Side-chain changes in a nanobody against a Nocardia beta-sandwich protein

The site on this target, the LtfC/p132/Gp6 beta-sandwich domain-containing protein from Nocardia, posed a mixed chemical problem. Aromatic rings and leucines lay among acidic residues and threonines, so a binder had to cover nonpolar surface without leaving the neighbouring polar groups short of partners. All structures and binding effects described here were computed rather than measured.

Target sequence: MVDYLGYRPNKSTIILSRSAAFTQRFEVTGTPLPNGTTSWIDIYDSDDELLTTWTATTISGTVVDYLIEPQHTEDVAVRTHANYNLYLNYPGTRLPYCWFRGPIVRE

Starting nanobody (VHH): EVQLVESGGGLVQPGGSLRLSCVGSGRTDSIVEMGWYRQAPGQEPEFLARINWNGKIKYADSVKGRFTISRDLAKSTVYLQMDYLKPEDTAVYYCNALDALSNSLAWGQGTQVTVSS

Numbering runs sequentially along each chain rather than by an antibody scheme. At the start, binder V32 and E33 in CDR1 met target W40 and T53, respectively. CDR2 faced the aromatic and acidic residues and target L50, while CDR3 lay against target G36, T38, T53 and T55. Each candidate was made from, and compared with, the best design so far, and every change was in the binder.

1. D99Q+L101F was predicted to impair binding severely. Binder D99 had only grazed target T55, while L101 had rested on target G36 and T38. The candidate could not be placed reliably on the target. A rigid ring may have fitted there less well than leucine, but the two changes were not separated.

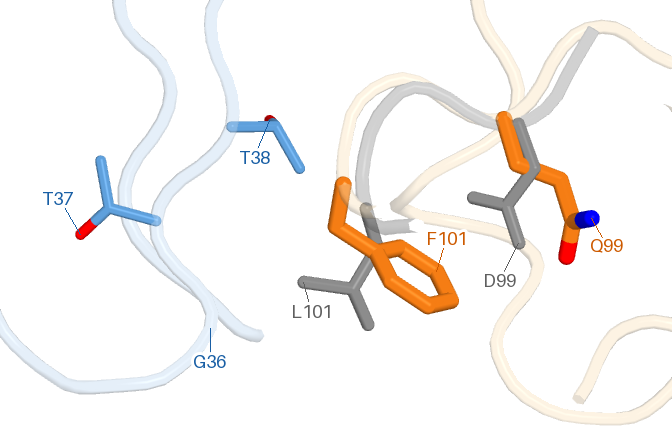
L101F and D99Q near target G36, T37 and T38, with old side chains in gray, new ones in orange and target residues in blue. The close-ups each come from a single predicted structure, whose polar contacts are dashed; the text follows the consensus of the predictions, so the two can differ.

2. E33S+K56R was predicted to improve binding and became the best design so far. Binder S33 gave up glutamate's hydrogen bond to target T53. R56 still lay against target Y44, but bonded to the backbone of target D48 in place of lysine's salt bridge. Binder K58 took over from R50 in bonding to the target L51 backbone and no longer sat near target R79. Relief of that like-charge approach may have helped, though neither change could be credited alone.

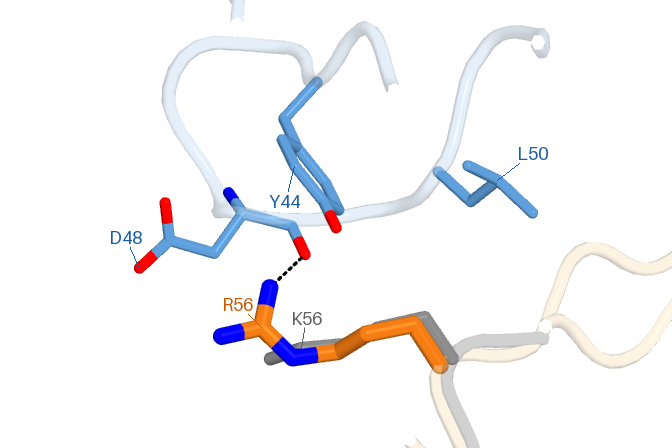
K56R beside target Y44, D48 and L50.

3. With N52R+R56M, computed binding went down. Binder R52 exchanged a hydrogen bond to target Y44 for a salt bridge to target D42 and a bond to target T53. M56 made no lasting contact, and binder K58 lost its hold on target L50 and L51. The new charge pair apparently did not repay these losses.

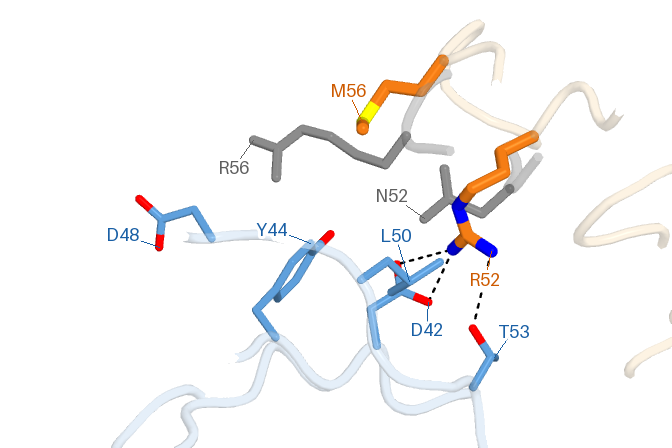
N52R and R56M among target D42, Y44, D48, L50 and T53.

4. V32P+L98I was expected to be a weaker binder. Proline kept valine's contact with target W40 and added target T53, but isoleucine, which branches nearer the backbone than leucine, touched target T53 without reaching T55. Binder K58 also lost its hydrogen bond. Either reduced packing or proline's constraint on CDR1 could have been responsible.

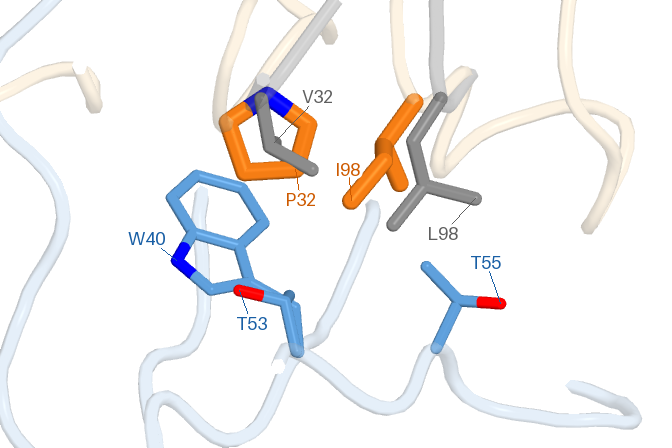
V32P and L98I with target W40, T53 and T55.

5. I57M+N103I sent computed binding sharply down. Binder I57 had been at the edge of target L50, and N103 had hydrogen-bonded to target T55, which an isoleucine side chain cannot do. No dependable binding arrangement emerged, so that loss remained only a possible cause.

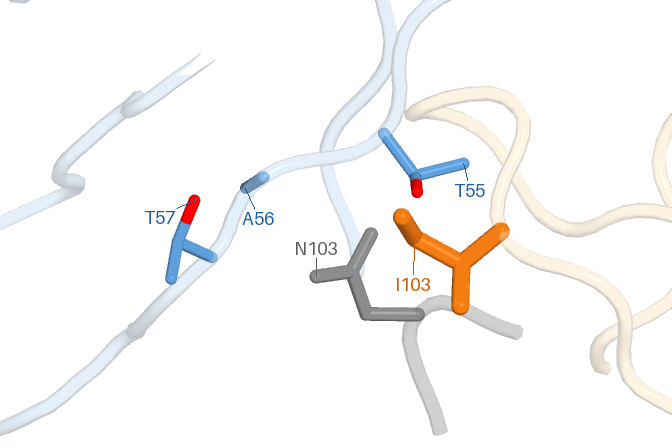
N103I laid onto the earlier design's pose, near target T55, A56 and T57.

6. R50T+L98F was expected to bind much more weakly. Binder R50 had only brushed target L50, whereas L98 had sat across target T53 and T55. The modelled complex was too uncertain to assign new contacts. Phenylalanine may have crowded the threonines, or removing arginine may have disturbed CDR2.

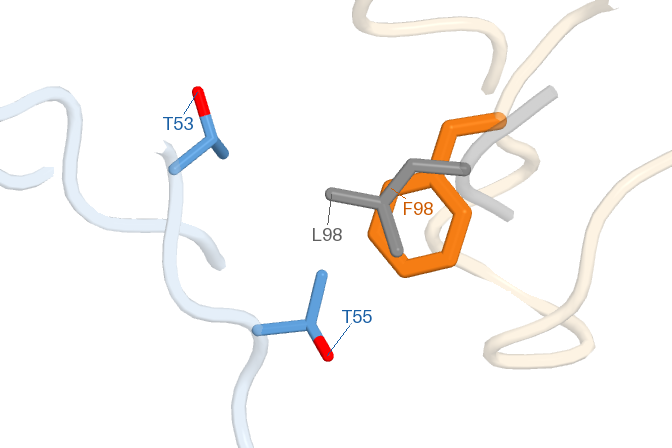
L98F beside target T53 and T55.

7. For W53F+L98E, computed binding fell steeply. Phenylalanine preserved tryptophan's packing against target W40, Y87 and P96 but lacked the ring NH that had bonded to target D42. Binder E98 scarcely reached target T53 and left T55, suggesting that a carboxylate was a poor substitute for leucine against the threonines. New hydrogen bonds from binder D29 and N54 did not compensate.

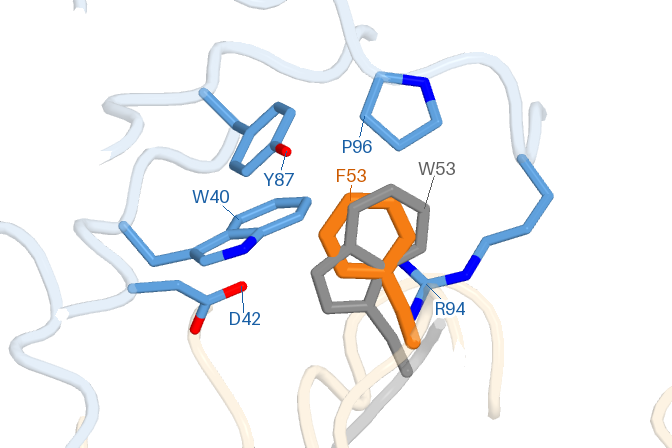
W53F among target W40, D42, Y87, R94 and P96.

8. N52Q+A100L was predicted to impair binding greatly. Binder N52 had bonded to target Y44 while touching target L50, and A100 had rested on target T38. Both replacements were larger and may have overfilled their spaces, but there was no trustworthy placement in which to check this.

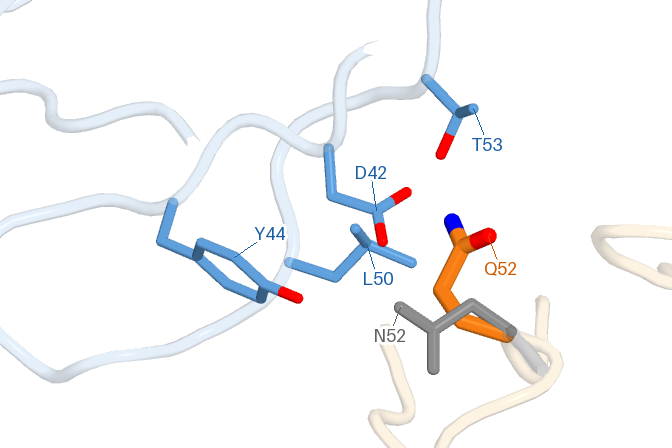
N52Q laid onto the earlier design's pose, with target D42, Y44, L50 and T53.

9. V32P+L98V lowered computed binding. Proline again met target W40 and T53, while the shorter valine only skimmed target T53 and T55. Added contacts from binder R27 and D29 were not enough to offset the changes. Leucine's reach seemed useful, although this candidate shared V32P with candidate 4, so proline could also have explained both results.

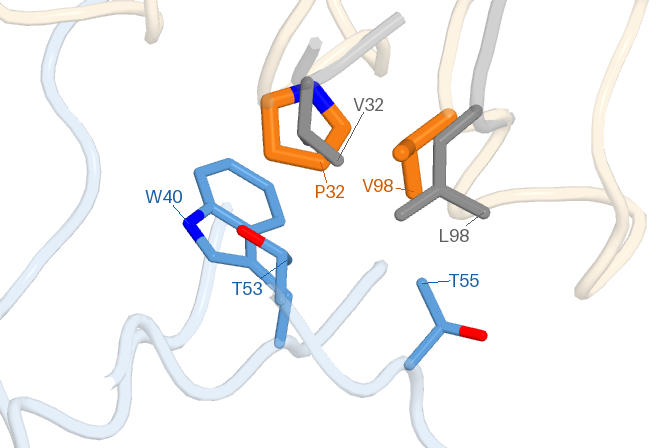
V32P and L98V with target W40, T53 and T55.

10. N52I+K58G was expected to give a weaker binder. Isoleucine lost the hydrogen bond to target Y44 and set a nonpolar group against acidic target D42. Glycine removed lysine's packing on target L50 and its bond to the target L51 backbone. Binder R50 moved against target L50, but the lost polar pairings probably outweighed this.

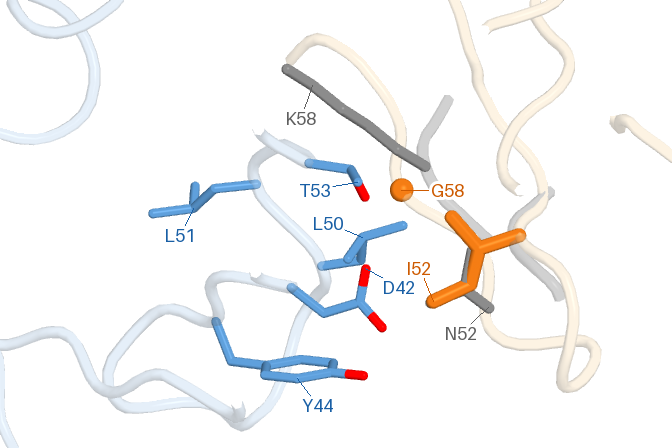
N52I and K58G near target D42, Y44, L50, L51 and T53.

11. With V32M+R56N, computed binding dropped a long way. Compact binder V32 had leaned on target W40, and the long R56 had spanned target Y44 and the D48 backbone. Asparagine may have been too short for that span, but the candidate's position on the target was unresolved.

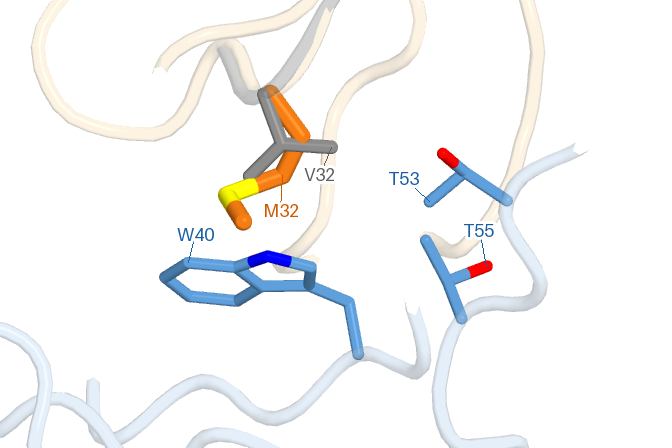
V32M laid onto the earlier design's pose, near target W40, T53 and T55.

12. W53P+I57V was predicted to impair binding strongly. Proline kept none of tryptophan's contacts with target W40, D42, Y87 and P96. Binder V57 gained a backbone-to-backbone hydrogen bond with target L50, and R56 settled against target D48. Uncovering the aromatic patch, or constraining the loop with proline, probably cost far more than these contacts returned.

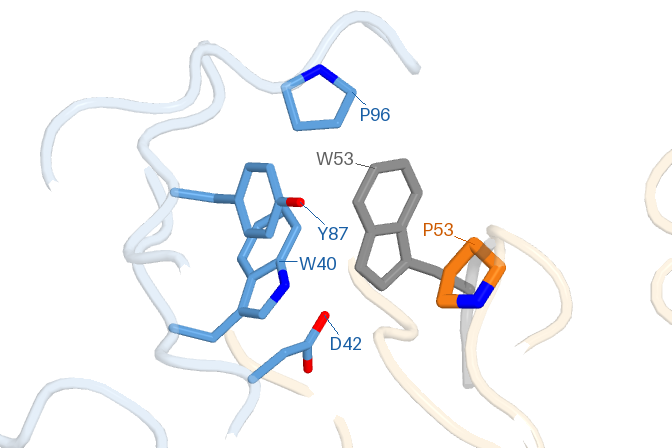
W53P facing target W40, D42, Y87 and P96.

13. W53D+R56N was expected to be a far weaker binder. No reliable complex was obtained. In the earlier arrangement, aspartate would have put a negative charge near target D42 where tryptophan had donated a hydrogen bond. Repulsion was therefore plausible, as was a cost from removing the arginine beside target Y44 and D48.

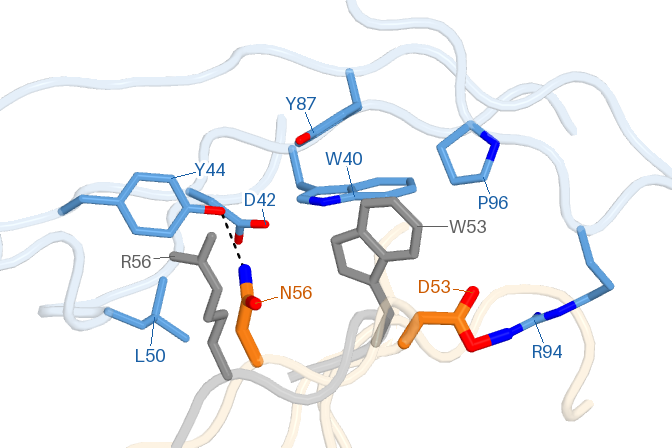
W53D and R56N with target W40, D42, Y44, L50, Y87, R94 and P96.

14. With W53L+I57V, computed binding went up, and both changes joined the best design so far. Of tryptophan's partners, leucine kept only target W40, but neighbouring binder N54 gained hydrogen bonds to target Y44 and Y87. The V57 backbone again paired with that of target L50. Candidate 12 differed only in having proline at binder position 53, so the predictions clearly preferred leucine to proline. Leucine may have preserved nonpolar cover while leaving N54 room to reach the tyrosines.

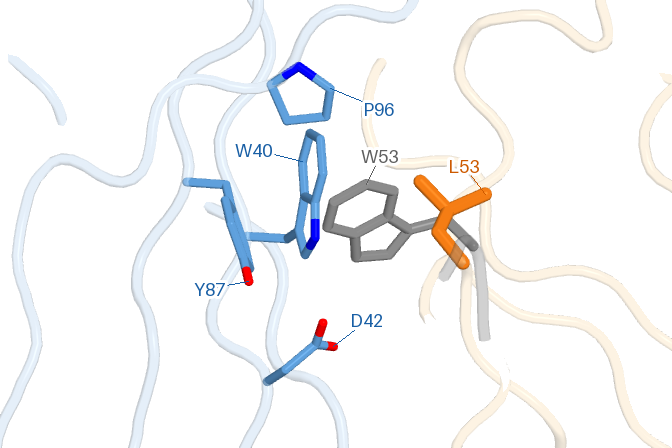
W53L facing target W40, D42, Y87 and P96.

15. T28I+V57I left computed binding about level and was not carried forward. The backbone of binder I28 bonded to target R94, which threonine had only grazed, while binder N54 lost its bond to target Y44. Restored I57 retained the backbone pairing with target L50, so that bond did not require valine. This pointed toward W53L as the source of the preceding gain, although T28I clouded the comparison.

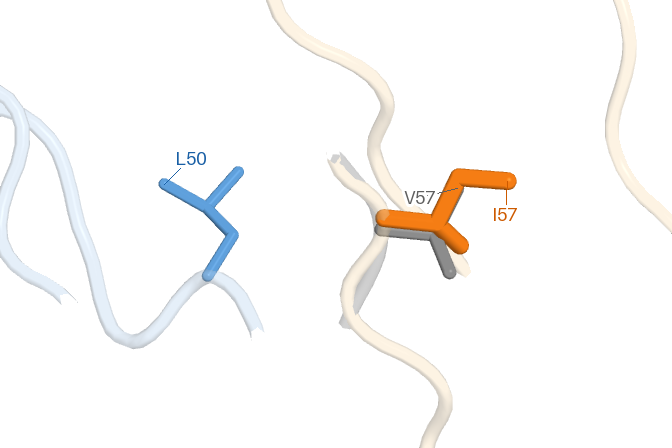
V57I beside target L50.

16. R56W+A100D was predicted to weaken binding substantially. Binder R56 had engaged target Y44 and D48, and A100 had fitted against target T38. The candidate found no well-defined placement. A bulky ring in place of flexible arginine, or a charge at a small nonpolar contact, could each have been costly.

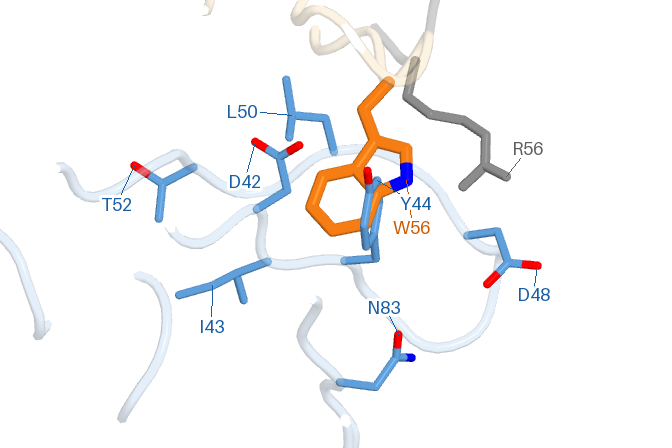
R56W laid onto the earlier design's pose, among target residues including D42, Y44, D48 and L50.

17. N52H+R56N brought a large fall in computed binding. Histidine kept contact with target D42 and L50 but lacked asparagine's bond to target Y44. Binder N56 lay on target L50 instead of Y44 and D48. The nanobody shifted, losing the bond from N54 to target Y87 and the contacts of V57 and K58 with target L50. The original pair seemed to help hold CDR2 in register.

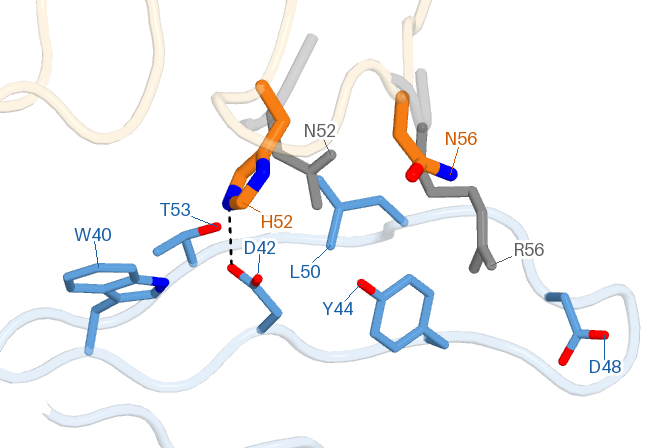
N52H and R56N among target W40, D42, Y44, D48, L50 and T53.

18. K58R+N103S was expected to bind about equally well and was not retained. Serine kept the bond to target T55 and added one to the target A56 backbone, while binder K64 formed a salt bridge with target E49. Arginine stayed on target L50 but lost the bond to target L51 and approached positive target R79. Binder N54 also lost its bond to target Y44. Gains and losses may have cancelled.

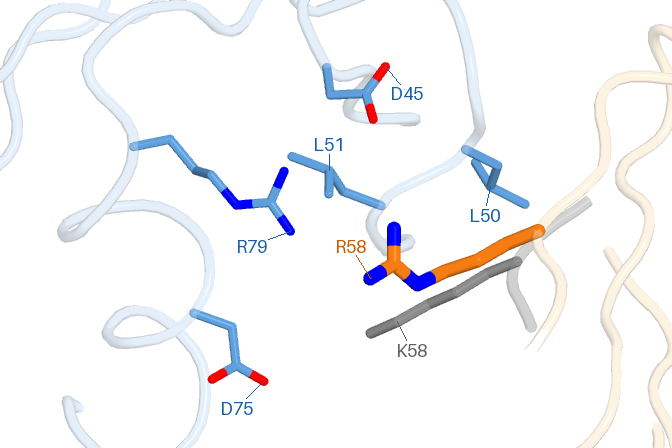
K58R near target D45, L50, L51, D75 and R79.

19. N54S+L98V was predicted to impair binding. Serine no longer hydrogen-bonded to target Y44 and Y87, and valine reduced the packing across target T53 and T55 to a faint touch on T55. Both side chains apparently fell short of their partners, and new contact between binder R50 and target L50 did not make up the difference.

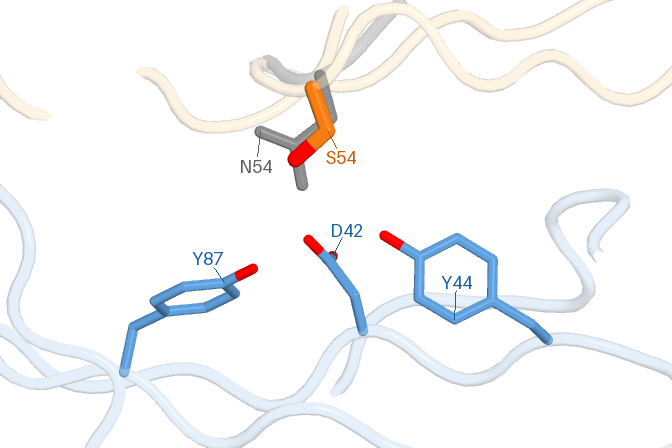
N54S with target D42, Y44 and Y87.

The best design overall was candidate 14, which carried E33S+W53L+K56R+I57V. It was predicted to bind better than the starting nanobody, and its interface was modelled with confidence.

Final sequence: EVQLVESGGGLVQPGGSLRLSCVGSGRTDSIVSMGWYRQAPGQEPEFLARINLNGRVKYADSVKGRFTISRDLAKSTVYLQMDYLKPEDTAVYYCNALDALSNSLAWGQGTQVTVSS

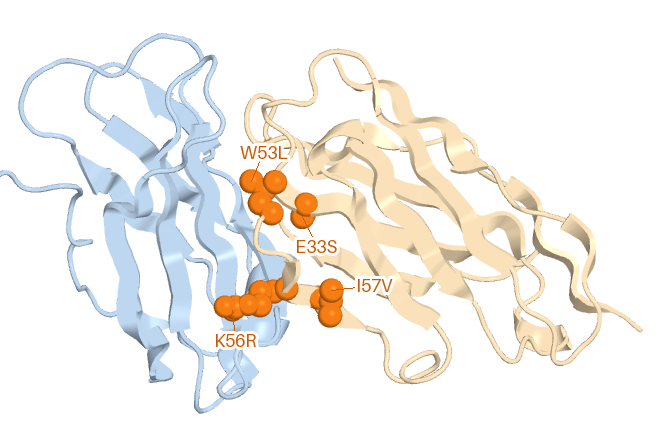
The whole final complex, with the target in pale blue, the binder in pale orange and side chains that differ from the start as orange spheres.

Against this target, the predictions favored a CDR2 that combined moderate nonpolar bulk with well-placed hydrogen bonds. Binder L53 and, from CDR1, V32 covered target W40. The short amides of binder N52 and N54 served target D42, Y44 and Y87. Long, basic R56 and K58 lay along target Y44 and L50 while bonding to the target backbone, and either valine or isoleucine at binder position 57 allowed backbone pairing with target L50. In CDR3, the favored set was L98 across target T53 and T55, small A100 and aliphatic L101 near target T38, and a small polar residue, asparagine or serine, at position 103 for target T55.

The predictions disfavored candidates with proline or aspartate at binder position 53, shorter or bulkier replacements for R56, or substitutes for N52 or L98, as well as those adding bulk or negative charge at the CDR3 contacts. Because changes came in pairs, most of these preferences remained inferences. A new salt bridge or a larger ring did not by itself signal better computed binding, which appeared to depend on whether neighbouring residues also kept their partners.